A nanobody against peptidyl-tRNA hydrolase

Our nanobody covers a mixed surface on peptidyl-tRNA hydrolase: an extended stretch near the amino terminus, the ends of neighboring helices with their loops, and an acidic helical patch. The structures here are modeled, and every effect on binding is a computed estimate that no experiment has tested.

Here is the target: MGIRSFIHRLTAPPIKEHVPAGNYKLAIVVNNALKMKKGKIAAQVGHGAVSATLASSPALLDAWFSSGQAKICLKGDSDEHLLELKKKAEQSGLPAVKIRDAGRTQIPAGSLTIVAIGPALKEDLETITGDLKLL

And here is the starting binder: QVQLVESGGGLVQPGGSLRLSCAASGFTGSKRWMTWVRQAPGKGPEWIATITIAGSTAYADSTKGRFTISRDNAKNTLYLQMTSLKPEDTALYYCARYFLDLRDGNPIDYRGPGTQVTVSS

Predicted structure:
Amino acid sequence: MGIRSFIHRLTAPPIKEHVPAGNYKLAIVVNNALKMKKGKIAAQVGHGAVSATLASSPALLDAWFSSGQAKICLKGDSDEHLLELKKKAEQSGLPAVKIRDAGRTQIPAGSLTIVAIGPALKEDLETITGDLKLL
Amino acid sequence: QVQLVESGGGLVQPGGSLRLSCAASGFTGSKRWMTWVRQAPGKGPEWIATITIAGSTAYADSTKGRFTISRDNAKNTLYLQMTSLKPEDTALYYCARYFLDLRDGNPIDYRGPGTQVTVSS
């Protein structure tokens, strides 16, 4: 963000955030290479959903909750794949968060378990995650 | 360096038409939500239309049915086709790029300087 953009944000009247109507979802990409068991996956998905919620604007949360707070869990192939998806989401201006495990059970400390993208319009998420299989 | 530059504004009579253009550089416009906003003298900014990454569109009630947002991805250019123009459409029109995370309460991270549209007899 340059100095002119920063000054604009501080001095211009705010534009009310507007998110178009539609089906908003949260895409939760699980690192399938880690071979986590069901209980661990469930806990990591929970971490991803909470982190994404805390990172989302009120208008985006309202749109997602009005869409039923839908979540789609997907298979990612590796750490590198998850990080690539996160980068692509950020380059598209979409919210994206990552979850690293504390290393208490099953997998090494600091393992990248989850990338959550959104909440965002279903159609926009598909431009990033549309090739991924369901978990 | 991100830039957005609008053109196509001018003086038109009520009932007339204009097509505004917004040339984007420094990023790929089709990979972002892009929007048109207008600001009339003495008024706050008014959202007009948005086109999403996937190409879905949304319009403000004040201009729905009269204005059409579109883009030409090969030219990295956003358009606003305006028809049935009214005196109340007189405003500075600018395009803007959205940023949808919690970083701040203003979802516009870049905008152009705008192009003036004046609808008068």

We number residues sequentially along each chain, without an antibody numbering scheme. Each candidate makes a change to the reference, the best design so far, and is compared with it.

1. We begin with W33I, in CDR1. The binder's Trp33 rests against the target's Val19 and Pro20 and hydrogen-bonds to its Asp124. In the model, W33I renders the binder stickier toward the target, and this candidate becomes the reference. The binder's Ile33 and Lys31 now use their backbones to hydrogen-bond to target Ser92. Its Ile53 also meets that serine, and its Thr52 takes over the bond to Asp124. The smaller side chain probably lets the loops settle closer.

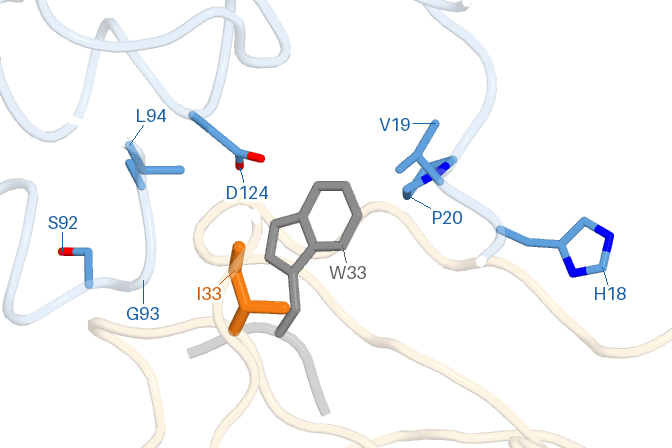
W33I, with the old side chain in gray, the new one in orange, and target residues including Pro20, Ser92 and Asp124 in blue. These views use one predicted model apiece and draw its polar contacts as dashes; the text follows the consensus of the predictions, so the two can differ.

2. Next comes A54R, in CDR2. The binder's Ala54 lies against target Glu123 and Asp124, with its backbone hydrogen-bonded to the latter. A54R is predicted to render the binder far less potent at binding the target. The arginine keeps that bond and touches target Glu123 and Thr127, but backbone bonds disappear between binder Ile33 and target Ser92, and between binder Leu102 and target Ala55. A positive charge looks suited to this acidic patch, yet the bulk seems to unseat the binder.

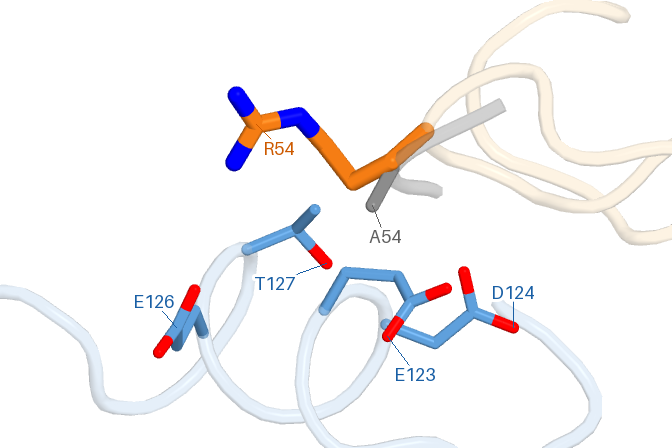
A54R beside target Glu123, Asp124 and Thr127.

3. In CDR3, P107Y replaces a proline that only grazes target Glu17. When you put P107Y into the binder, predicted affinity for the target falls. The tyrosine just brushes target His8, the binder shifts, and its Leu102 loses both the backbone bond to target Ala55 and contact with target Ser57. Proline restricts the backbone, so it may be holding this loop in shape.

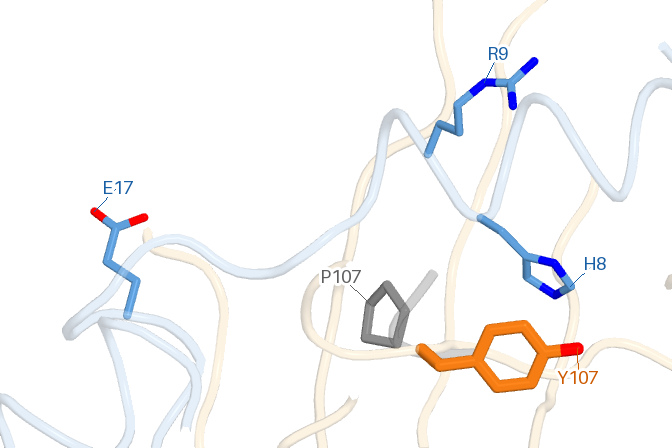
P107Y with target His8, Arg9 and Glu17.

4. With I33R we return to the binder's Ile33, whose backbone pairs with that of target Ser92. The short version for I33R: much worse binding is expected. The model finds no reliable bound arrangement, so we have no new contacts to read. Perhaps a site that accommodates isoleucine, and tryptophan less well, cannot accept a long, charged side chain.

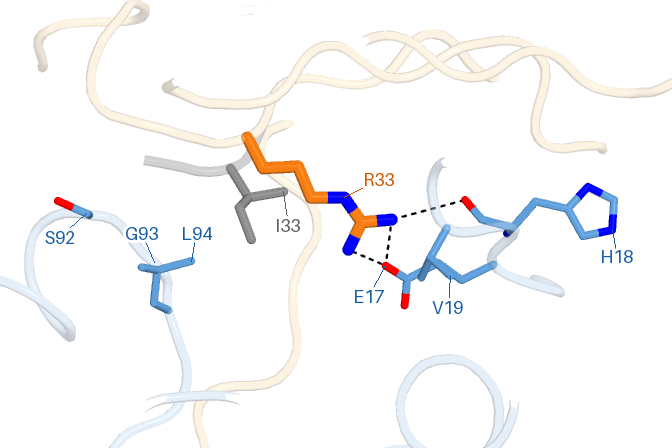
I33R with target His18, Val19, Ser92 and Leu94.

5. Now take T52H, in CDR2, where the binder's Thr52 touches target Pro20 and hydrogen-bonds to target Asp124. As modeled, T52H leaves the binder about as sticky toward the target as before, and the reference keeps threonine. Histidine preserves the bond and leans on target Leu121 and Asp124. Binder Pro45 gains contact with target Pro13, while binder Leu102 loses its backbone bond to target Ala55. These gains and losses plausibly cancel.

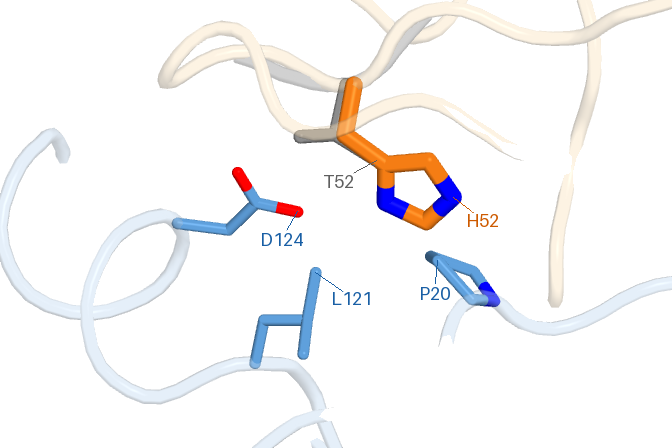
T52H among target Pro20, Leu121 and Asp124.

6. P107D puts an acid in place of the binder's Pro107, with its glancing contact to target Glu17. By prediction, P107D renders the binder less potent at binding the target. The aspartate finds no lasting partner, and the binder moves, bringing its Trp47 against target Glu17. With both an aromatic and an acidic replacement falling short, proline's effect on loop shape is a reasonable explanation.

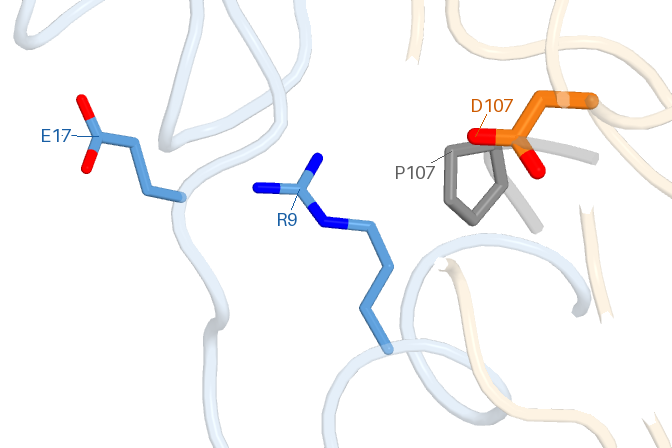
P107D with target Arg9 and Glu17.

7. T52R revisits the binder threonine that sits on target Pro20 and bonds to target Asp124. When you put T52R into the binder, computed affinity falls steeply. No trustworthy placement of the binder emerges, so contacts cannot tell us why. Since threonine and histidine both fit, arginine may be too long for the space, even with an acid nearby.

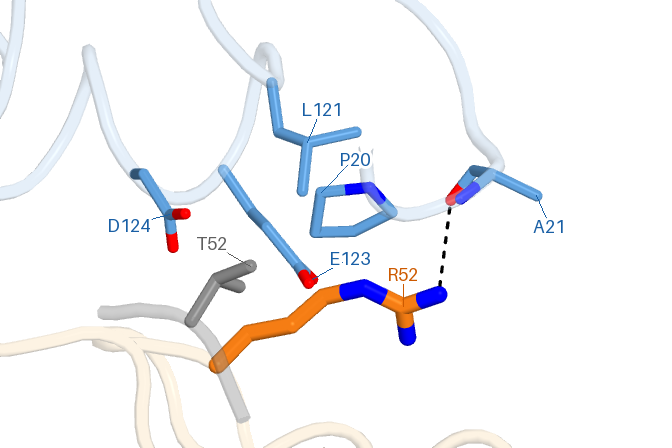
T52R with target Pro20, Leu121, Glu123 and Asp124.

8. Y98K changes a CDR3 tyrosine that lightly touches target Glu17 and Gly93. The short version for Y98K: far worse predicted binding. The model cannot settle on how this candidate docks, and the tyrosine's faint contacts do not explain so large a loss. Its ring may support the loop in a way that flexible, charged lysine cannot.

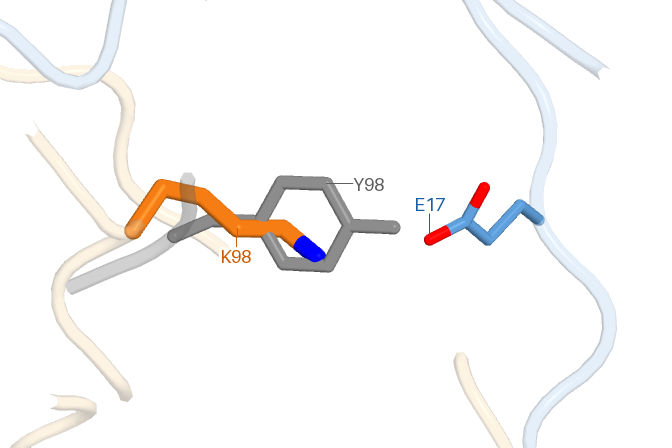
Y98K, laid onto the reference's pose, with target Glu17.

9. Back in CDR2, A58E replaces an alanine resting on target Pro20. In the model, A58E renders the binder stickier toward the target, and the reference becomes W33I/A58E. The glutamate lies against target Ala21 and hydrogen-bonds to its backbone. The binder repositions, bringing its Ile33 and Tyr98 onto target Pro20. In exchange, its Ile33 and Ile53 let go of target Ser92, and its Thr52 loses the bond to target Asp124. A carboxylate is a good partner for a backbone amide, and that bond with the new packing apparently outweighs the losses.

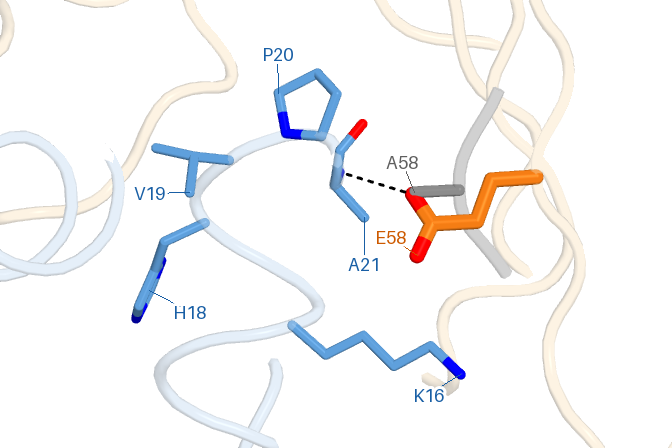
A58E alongside target His18, Pro20 and Ala21.

10. Consider L100Y, in CDR3. The binder's Leu100 nestles among target Leu60, Leu94, Pro95 and Ala120, and its backbone bonds to that of target Gly93. L100Y is expected to render the binder less potent at binding the target. Tyrosine keeps most of those partners, trades Leu60 for target Tyr24 and Leu121, and hydrogen-bonds to the target's Asp124 and Leu121 backbone. However, binder Ile33, Ile53 and Asp101 lose their respective contacts with target Pro20, Leu94 and Pro95. The larger ring seems to gain its bonds at the cost of the surrounding fit.

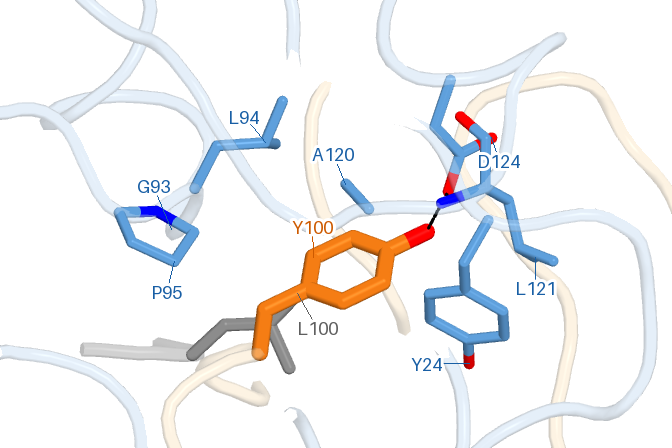
L100Y, with the old binder laid onto the new pose, among target Tyr24, Pro95, Leu121 and Asp124.

11. Further along CDR3, G105T adds a side chain to a glycine that skims target Ser57. When you put G105T into the binder, modeled affinity drops. Threonine makes no consistent contact with the target, and binder Tyr98 comes away from target Pro20. The loop may need a backbone shape that is easy for glycine and awkward for a branched residue.

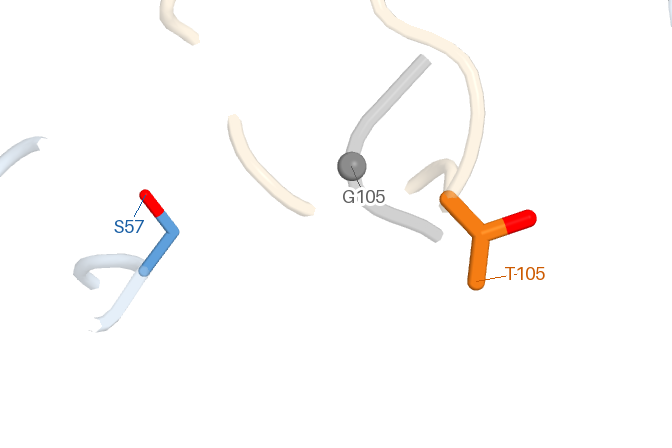
G105T with target Ser57.

12. E58F exchanges the binder glutamate that touches target Ala21 and bonds to its backbone. The short version for E58F: the prediction is much weaker binding. Phenylalanine lies against target Pro20, Ala21 and Leu121, and binder Pro45 reaches target Pro13. But the ring cannot make glutamate's hydrogen bond, and binder Ile33 and Tyr98 both leave Pro20. It probably crowds out useful neighbors while removing a polar anchor.

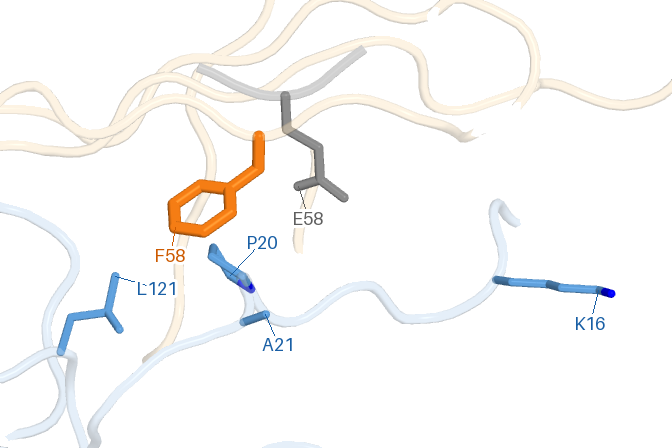
E58F beside target Pro20, Ala21 and Leu121.

13. In CDR1, R32H alters an arginine that contacts target Ser92 and hydrogen-bonds to the backbone of target Gln91. As computed, R32H renders the binder neither clearly more nor less sticky toward the target, so arginine stays. Histidine makes the same contacts, which suggests that hydrogen bonding matters more here than length or a full positive charge.

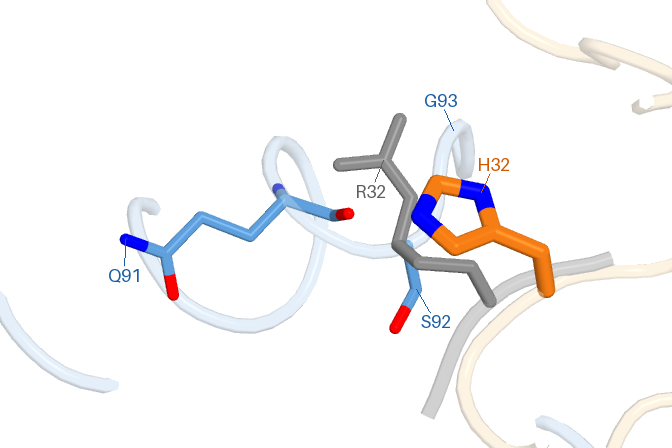
R32H next to target Gln91, Ser92 and Gly93.

14. F99N replaces a CDR3 phenylalanine that presses on target Gly93. F99N is predicted to render the binder more potent at binding the target, and the change joins the reference. Asparagine itself hardly reaches Gly93. The binder shifts, however, so that its Tyr98 hydrogen-bonds to target His18 and its Gly105 pairs backbone to backbone with target Glu17. The benefit looks indirect: removing the ring may free the loop to meet the amino-terminal stretch.

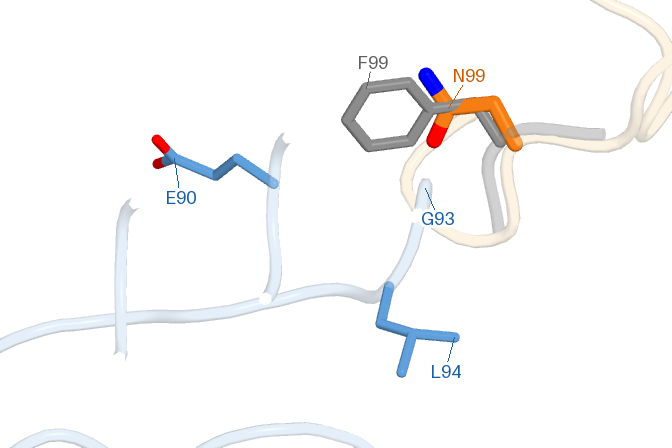
F99N with target Glu90, Gly93 and Leu94.

15. I108N changes a CDR3 isoleucine that sits against target Ile15. When you put I108N into the binder, predicted affinity falls. Asparagine still touches Ile15, but the complex rearranges. Binder Glu58 bonds to target His18, binder Tyr98 switches its bond to that histidine's backbone, and binder Leu100 gains contact with target Ala120. Meanwhile, binder Thr52 leaves target Pro20, and binder Gly105 loses its bond to target Glu17. A polar amide is probably a poor partner for the greasy side chain of Ile15.

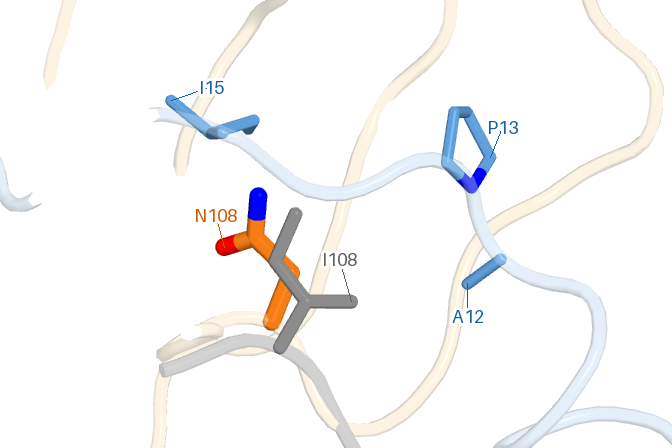
I108N with target Ala12, Pro13 and Ile15.

The best design overall carries W33I/A58E/F99N. Its interface is modeled with confidence, and it is predicted to bind far better than the starting binder.

Here is its sequence: QVQLVESGGGLVQPGGSLRLSCAASGFTGSKRIMTWVRQAPGKGPEWIATITIAGSTEYADSTKGRFTISRDNAKNTLYLQMTSLKPEDTALYYCARYNLDLRDGNPIDYRGPGTQVTVSS

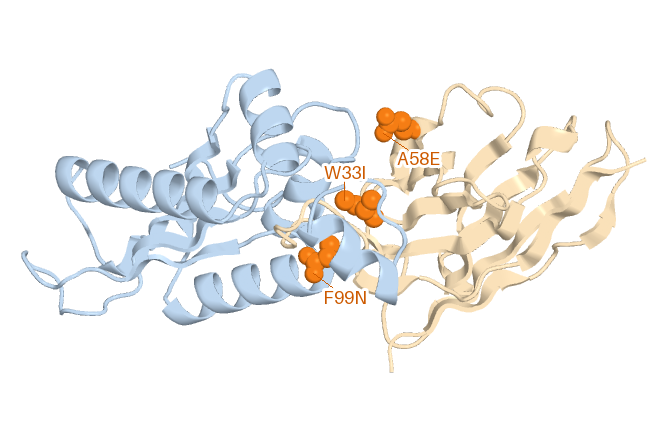
The whole final complex, with the target in pale blue, the binder in pale orange and the W33I/A58E/F99N side chains as orange spheres.

So what does this target want from a binder? Along the amino-terminal stretch, the predictions favor nonpolar cover with well-placed hydrogen bonds. Binder Val37, Pro45, Trp47, Tyr98, Pro107 and Ile108 gather around target Ile15. A compact hydrophobic residue at binder position 33 meets target Pro20, and glutamate at 58 holds the backbone of target Ala21.

Around the helices, the predictions favor modest size: threonine or histidine at binder position 52, alanine at 54, and leucine at 100 against target Gly93 and Pro95. Position 32 takes a hydrogen-bond donor for the backbone of target Gln91. Binder Ile53 on target Leu94, Asp124 and Thr127, and binder Arg103 on the backbone of target Leu54 and Ala55, also carry the modeled interface, though no candidate varies them.

Within CDR3, the predictions favor asparagine over phenylalanine at 99, and keeping Tyr98, Gly105 and Pro107, even where their direct contacts look slight. They argue against arginine at binder positions 33, 52 and 54, phenylalanine at 58, tyrosine at 100 and asparagine at 108. Above all, they disfavor bulk that wins local contacts while disturbing the rest of the fit.